Shaping a minibinder against RsbW

The binder covers a largely helical surface of the serine-protein kinase RsbW from Carbonactinospora thermoautotrophica. A stretch rich in glutamate, aspartate and arginine lies beside a hydrophobic patch of phenylalanine, leucine and valine. The 73-residue binder meets this surface with its second and third helices and the loop between them.

Target sequence: MDSLEQIHAAAPPPAGEVGEQVELALPARGYVSLARTVTTALAARVGLTVEEIEEVRIAVDEACALLIPRVPEGGRLLCRYELADGRLTVTTSAECRTTEPLPEDSFSWLVLTTLAEKVQTGRTADQAYIRWSKSRATEGDA

Starting binder: SRLKREALRQTNELIDILEKSYLAGTQEVKDLVADLNYLLGLIADPEAKNMGPYFKIIAMARQWIEDMFKRNA

Computed backbone of the complex, before any changes:
């Protein structure tokens, strides 16, 4: 089983969603800027505002910062994107060899949960993921 | 821009406070300094076009630091 299929299997798919899907597989080290570029382009595609897109840029970096230290050298990130109904859902997953939970008492976690919605994490013995979303603001949500 | 320079200035101020504190050797401070250095990179990126979210994060970090000092007083 190749590592992309193994990583994909660790993160459950969103239930009942219909929309565009994009997958991006990257070396974990040195490629966060590309993930950021792709994520912000997709955020624009779902109609997020300039401020919301900036928040998405930050959220990508914080989610990667939580995962990358746990990824073995030469390891990869799989970024899965779901676009539907003015919402971008991002799932970043990786093969991880540490048993330590993601640090939910960290400043990075506080930033991610403040700027993004529906933040979820999960792990198996050798994989971990972070899922988060951002929706277009509606009237009165400001 | 002026806002970008101010966001960089404020972020660097927080890093300086942390590195000069009596808690500088703790893992919490080392992790927070690393996070703020990463934030400097984001703010400095030419693709960063709206500084509002960065000022929000800086304010959150300032409150986090205040709370950390209180816990350790």
């Amino acid at each position: 089983m190749d590592s992309l299929e193994q990583i994909h299997a660790a993160a459950p798919p969103p239930a009942g969603e219909v929309g565009e899907q994009v997958e991006l597989a990257l070396p974990a080290r040195g490629y966060v800027s590309l993930a950021r570029t792709v994520t912000t382009a997709l955020a624009a595609r779902v109609g997020l505002t300039v401020e919301e897109i900036e928040e998405v840029r930050i959220a990508v970096d914080e989610a990667c910062a939580l995962l990358i230290p746990r990824v073995p050298e030469g390891g990869r990130l799989l970024c899965r994107y779901e676009l539907a109904d003015g919402r971008l859902t991002v799932t970043t997953s990786a093969e991880c060899r540490t048993t330590e939970p993601l640090p939910e008492d960290s400043f990075s976690w506080l930033v991610l949960t403040t700027l993004a919605e529906k933040v979820q994490t999960g792990r198996t013995a050798d994989q971990a993921y972070i899922r988060w979303s951002k929706s277009r603001a509606t009237e009165g949500d400001a | 821009s002026r806002l970008k320079r101010e966001a960089l200035r404020q972020t660097n101020e927080l890093i300086d406070i942390l590195e000069k504190s009596y808690l500088a050797g703790t893992q919490e401070v080392k992790d927070l300094v690393a996070d703020l250095n990463y934030l400097l990179g984001l703010i400095a990126d030419p693709e960063a076009k709206n500084m509002g979210p960065y000022f929000k994060i800086i304010a959150m970090a300032r409150q986090w630091i205040e709370d950390m000092f209180k816990r350790n007083a």

Every structure and outcome here is computed rather than measured, so even believable effects on binding remain predictions. Each trial mutates the baseline, the best design so far.

1. What comes of p.Ala48Ser and p.Asn50Thr in the binder's loop, where Ala48 grazes the target's Glu54 and Arg57, and Asn50 rests against its Glu51 and Glu54? The pair scores above the starting design and becomes the baseline. Ser48 hydrogen-bonds to Glu54 and Arg57, while Thr50 adds contact with the target's Val50. Small hydroxyl side chains may suit this charged surface, though neither mutation is tested alone.

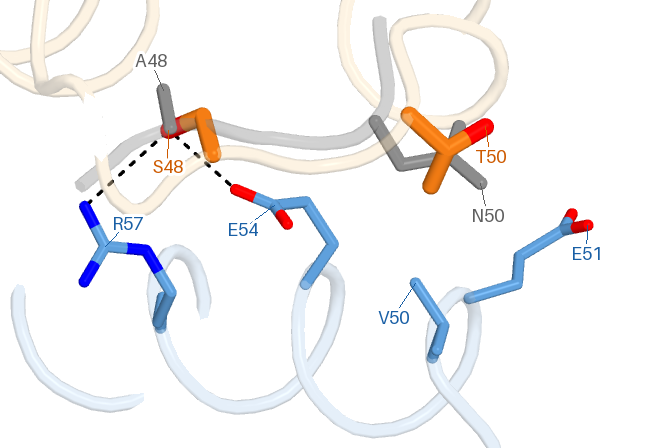
Binder mutations p.Ala48Ser and p.Asn50Thr near Val50, Glu51, Glu54 and Arg57, with old side chains gray, new ones orange and target residues blue. Throughout, dashed lines are the polar contacts of just the one model drawn; the discussion ignores those that don't recur across predictions.

2. The binder's Asp35, in helix 2, hydrogen-bonds to the target's Ser108 near like-charged Glu62, and Pro53, in helix 3, lies against its Glu51, Glu54 and Glu55. How do p.Asp35Thr and p.Pro53Tyr fare? They score far below the baseline. No reliable binding arrangement emerges, so contacts cannot explain the drop.

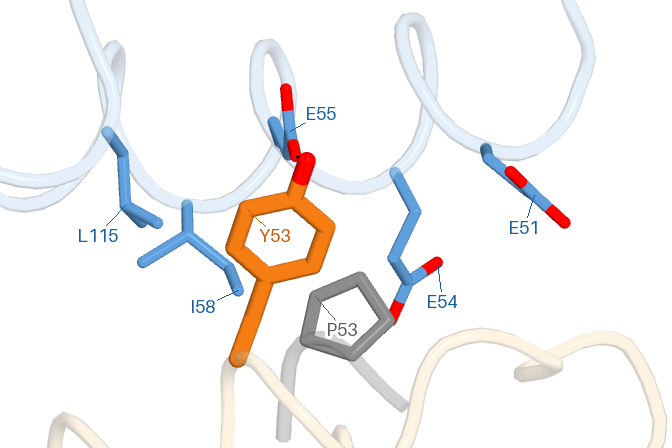
Mutation p.Pro53Tyr with target Glu51, Glu54 and Glu55.

3. What does p.Ala61Arg do in helix 3, where the alanine touches the target's Phe107? The design scores far below the baseline. Arg61 still meets Phe107, but the binder shifts, parting its Leu32 from Phe107 and its Asp35 from the target's Ser108. The site probably lacks room for a long side chain.

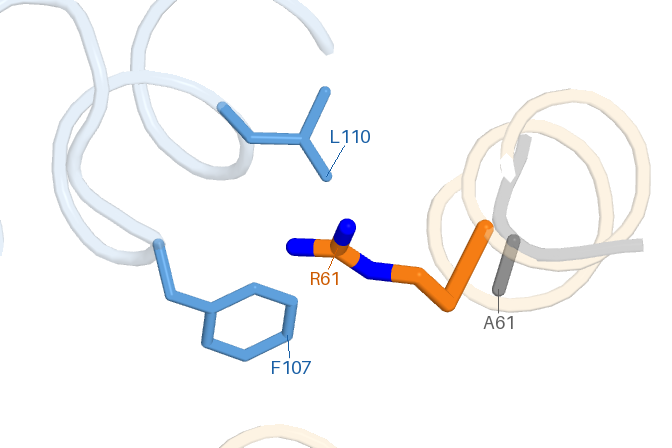
Mutation p.Ala61Arg with target Phe107 and Leu110, the old binder overlaid on the new pose.

4. How do p.Lys49Met, p.Tyr54Phe and p.Ile57Met play out? On the target, Lys49 touches Val50 and bonds through its backbone to Glu54, Tyr54 hydrogen-bonds to Glu54 and lies against Ile58, and Ile57 meets Phe107, Val111 and Leu115. The trio scores below the baseline. Both hydrogen bonds disappear and Met57 misses Leu115, but which loss matters is unresolved.

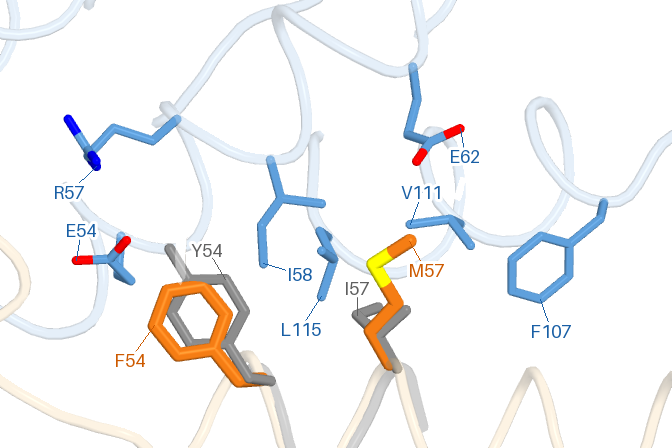
Mutations p.Ile57Met and p.Tyr54Phe with target Glu54, Ile58, Phe107, Val111 and Leu115.

5. In helix 2, the binder's Leu32 leans on the target's Phe107 and Tyr38 brushes its Asp61, while Pro53 faces the glutamate cluster. What follows from p.Leu32Gln, p.Tyr38Lys and p.Pro53Asn? This variant scores far below the baseline, with no dependable placement on the target. Proline's rigidity may matter, as trial 2 also removes it, but both trials include other mutations.

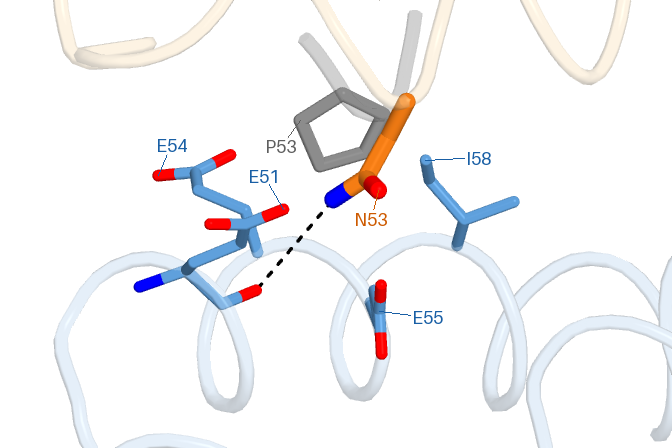
Mutation p.Pro53Asn with target Glu51, Glu54 and Glu55.

6. What about p.Asp35Arg, p.Lys49Tyr and p.Ala61Phe, at positions facing the target's Glu62 and Ser108, Val50 and Glu54, and Phe107, respectively? Together they score far below the baseline. Arg35 forms a salt bridge with Glu62, but Tyr49 loses the backbone bond and the binder's Ile57 leaves Phe107. Crowding by Phe61 may outweigh the improved charge pairing.

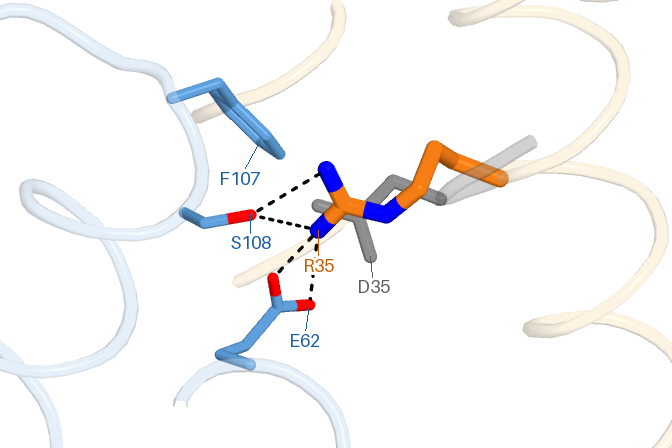
Mutation p.Asp35Arg with target Glu62, Phe107 and Ser108.

7. The binder's Asp35 bonds to the target's Ser108, Lys56 pairs with its Glu55, and Met60, in helix 3, nestles among its Phe107, Leu110, Val111 and Thr114. Where do p.Asp35Glu, p.Lys56Arg and p.Met60Gln land? They score far below the baseline. Glu35 remains near like-charged Glu62, Arg56 adds a salt bridge to Glu51, and Gln60 hydrogen-bonds to Thr114 but gives up Phe107 and Val111. The lost hydrophobic contact is a plausible cause.

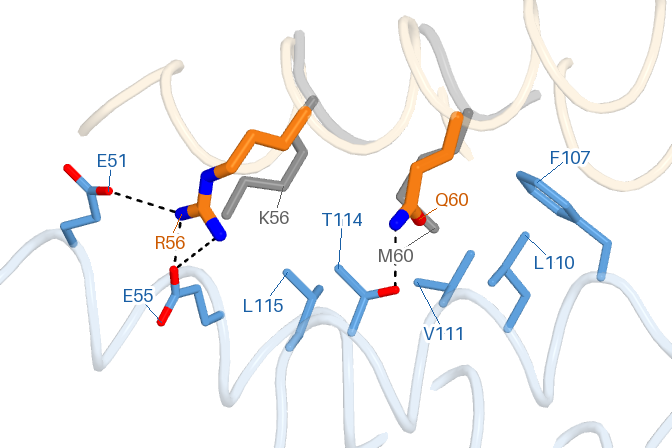
Mutations p.Met60Gln and p.Lys56Arg with target Glu51, Glu55, Phe107, Val111 and Thr114.

8. What happens with p.Asp45Thr, p.Met60Leu and p.Ala61Trp, given that the loop's Asp45 forms a salt bridge with the target's Arg57 and the other two residues touch its Phe107? The result scores far below the baseline, and the complex cannot be modelled with confidence. Bulk at binder position 61 is again a suspect, though not isolated here.

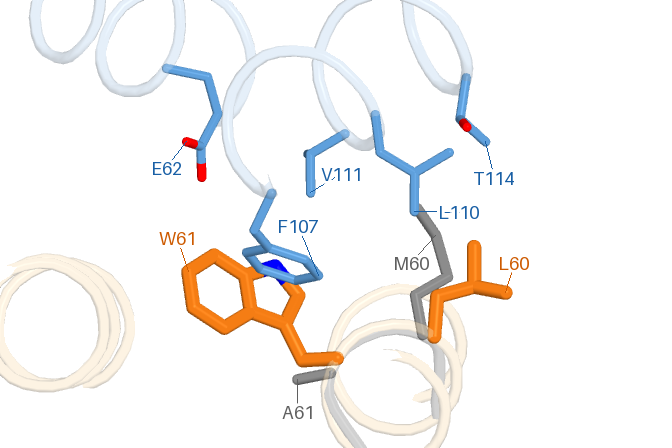
Mutations p.Met60Leu and p.Ala61Trp, laid onto the earlier pose, with target Phe107, Leu110, Val111 and Thr114.

9. The binder loop's Glu47 only skims the target's Glu54 and Arg57, so what does p.Glu47Thr change? It scores below the baseline. Thr47 gains a hydrogen bond to Arg57, so the contacts offer no clear explanation.

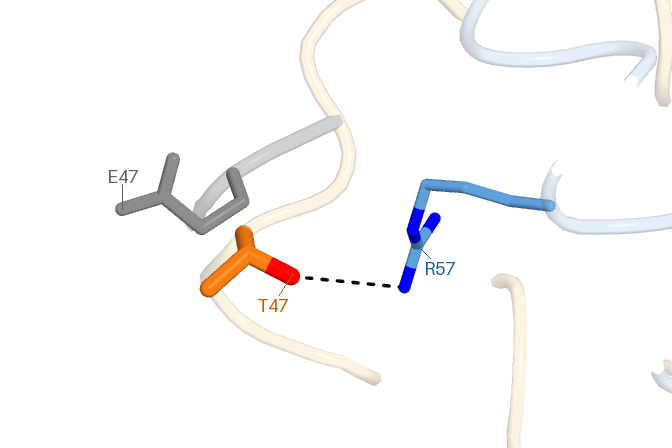
Mutation p.Glu47Thr with target Arg57.

10. How does the loop respond to p.Asp45Pro and p.Ser48Asn, where Asp45 pairs with the target's Arg57 and Ser48 hydrogen-bonds to its Glu54 and Arg57? The design scores far below the baseline. Neither new residue keeps a lasting contact, and the binder's Asp35 and Leu42 lose the target's Ser108 and Arg36, respectively. Releasing the loop may unsettle helix 2.

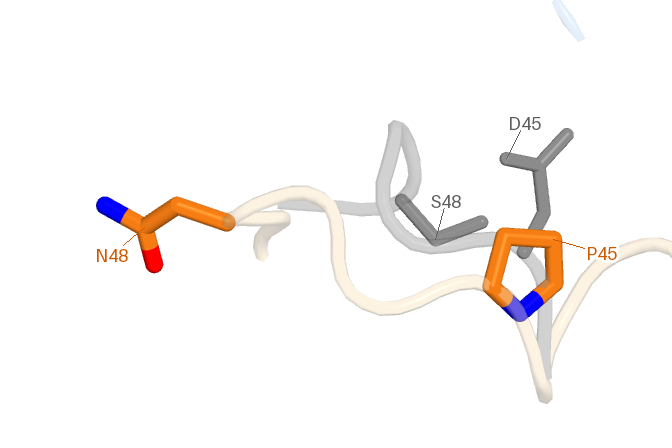
Mutations p.Ser48Asn and p.Asp45Pro, the old binder overlaid on the new pose, with no target residue near enough to draw.

11. The binder's Asp35 sits by the target's Glu62 and Ser108, Gly41 in helix 2 has no consistent partner, and Tyr54 bonds to the target's Glu54. What do p.Asp35Tyr, p.Gly41Asp and p.Tyr54Phe bring? They score above the baseline, and all three carry forward. Tyr35 hydrogen-bonds to Glu62 and rests on Phe107, Asp41 makes no lasting contact, and Phe54 keeps its packing without the hydrogen bond. Trading charge repulsion for aromatic contact at position 35 may help, though the credit cannot be assigned.

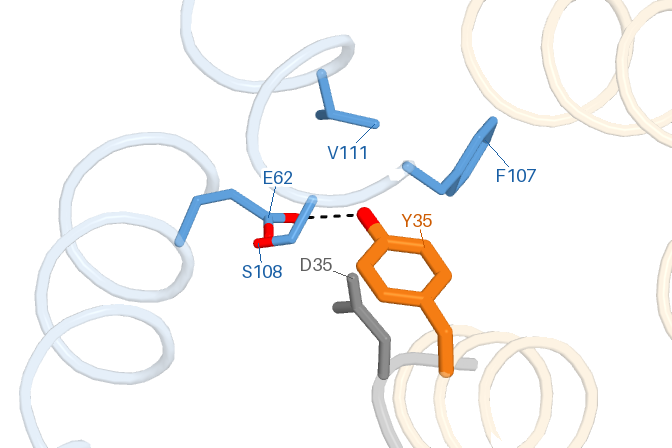
Mutation p.Asp35Tyr with target Glu62, Phe107 and Ser108.

12. With the binder's Tyr35 spanning the target's Glu62 and Phe107, and Ala61 also against Phe107, how do p.Tyr35Asn and p.Ala61Tyr compare? They score far below the baseline. Tyr61 touches Phe107, but Asn35 finds no stable partner and the binder's Tyr38 leaves the target's Asp61. Lost contact and crowding could both contribute.

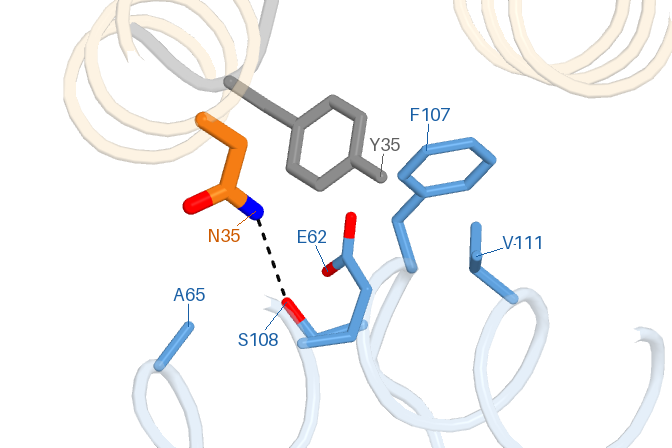
Mutation p.Tyr35Asn with target Glu62, Phe107 and Ser108.

13. What is the effect of p.Leu32Met, where the leucine lies against the target's Phe107? It scores about level with the baseline and is not kept. Met32 retains that contact, suggesting that either hydrophobic side chain serves.

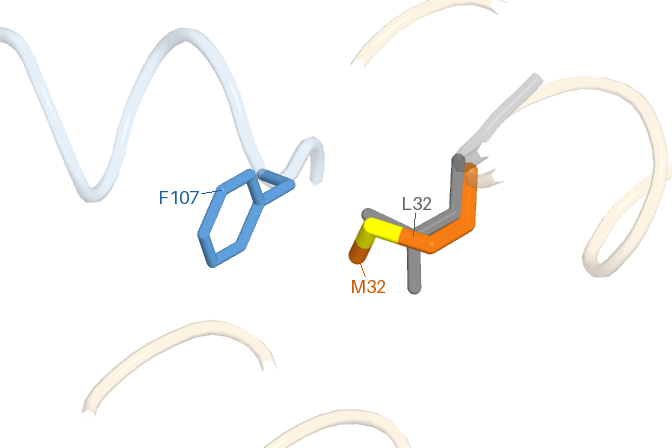
Mutation p.Leu32Met with target Phe107.

14. The binder's Tyr38 now hydrogen-bonds to the target's Asp61, so how does p.Tyr38Arg fare? It scores above the baseline and takes its place. Arg38 forms salt bridges with the target's Asp61 and Glu62 and touches its Ala65, while the binder's Glu47 gains bonds to the target's Thr37 and Arg57. Arginine's broad, positive tip probably suits the adjacent acids. Lysine here came with other mutations in trial 5, so charge alone remains untested.

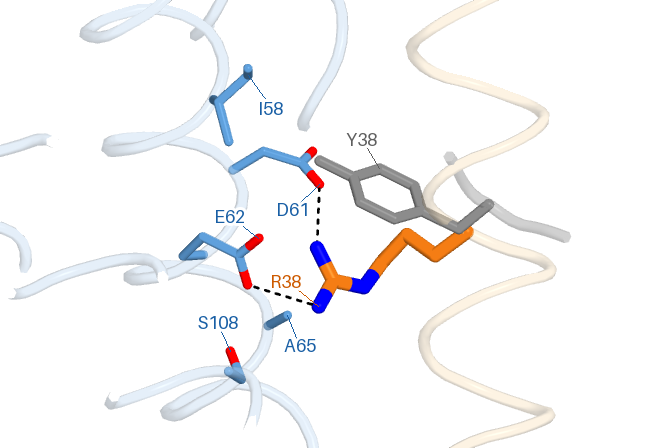
Mutation p.Tyr38Arg with target Asp61, Glu62 and Ala65.

15. What does p.Glu47Ala do, now that the glutamate hydrogen-bonds to the target's Thr37 and pairs with its Arg57? The score is roughly unchanged, and the baseline stays. Ala47 loses both bonds, which suggests they contribute little and leaves the drop with threonine in trial 9 unexplained.

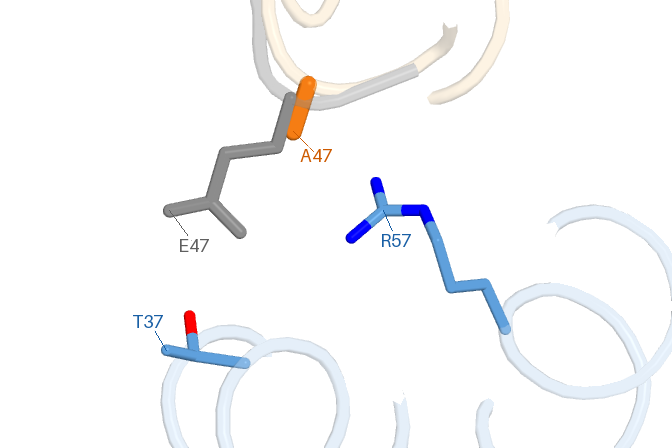
Mutation p.Glu47Ala with target Thr37 and Arg57.

16. The binder's Asp45 now pairs with the target's Arg36 and Arg57, and Met60 fills the hydrophobic patch. What comes of p.Asp45Ala and p.Met60Phe? The pair scores below the baseline. Ala45 drops the salt bridges, and Phe60 keeps the target's Phe107 and Thr114 but misses its Leu110 and Val111. Either loss could be responsible.

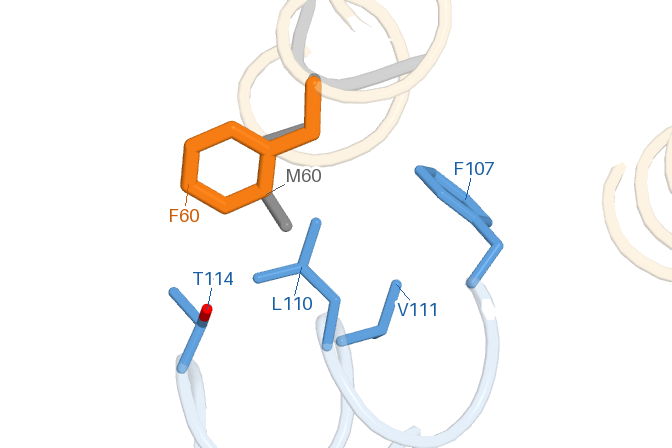
Mutation p.Met60Phe with target Phe107, Leu110, Val111 and Thr114.

17. How do p.Gly52Ser and p.Lys56Leu fare in helix 3, where Gly52 grazes the target's Glu51 and Lys56 pairs with its Glu55? They score about even with the baseline and are not adopted. Ser52 remains peripheral, while Leu56 trades the salt bridge for a faint touch on the target's Thr114 and Leu115. That bridge appears dispensable.

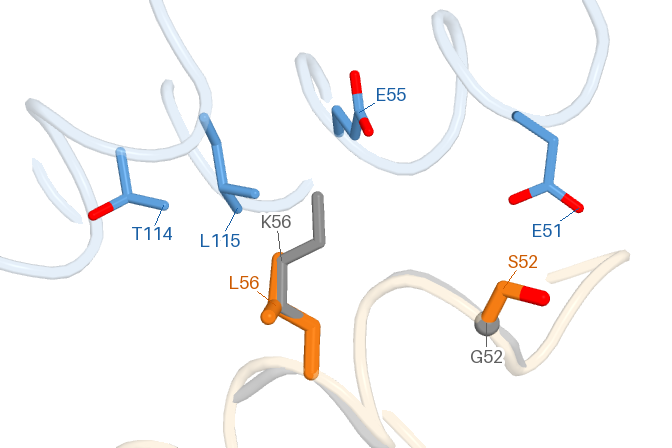
Mutations p.Lys56Leu and p.Gly52Ser with target Glu51, Glu55, Thr114 and Leu115.

The best design comes from trial 14 and carries p.Asp35Tyr, p.Tyr38Arg, p.Gly41Asp, p.Ala48Ser, p.Asn50Thr and p.Tyr54Phe. It scores far above the start, and its predicted interface is confident.

Final binder: SRLKREALRQTNELIDILEKSYLAGTQEVKDLVAYLNRLLDLIADPESKTMGPFFKIIAMARQWIEDMFKRNA

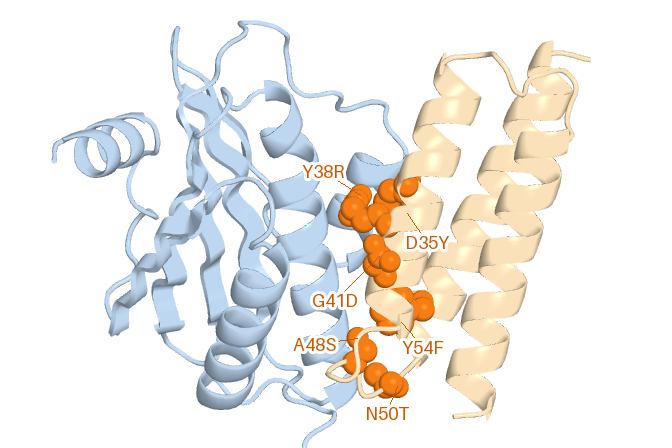
The final complex, with the target pale blue, the binder pale orange and side chains that differ from the start as orange spheres.

Around the target's Phe107, the predictions favor hydrophobic cover: leucine or methionine at binder position 32, isoleucine at 57, methionine at 60 and a small alanine at 61, alongside the untested Trp64. On the charged stretch, they favor arginine at binder position 38 for the target's Asp61 and Glu62, and aspartate at 45 for its Arg36 and Arg57. Tyrosine at 35 links the two regions, and serine at 48 and threonine at 50 sit by the target's Glu54. Several of these preferences rest on combined mutations.

The predictions argue most clearly against bulk at binder position 61, and against threonine at 47. Replacing the binder's Asp45, Pro53 or Met60 also scores lower each time, though always alongside other mutations. An extra salt bridge or hydrogen bond does not by itself ensure better predicted binding, particularly when hydrophobic contact with the target's Phe107 is lost.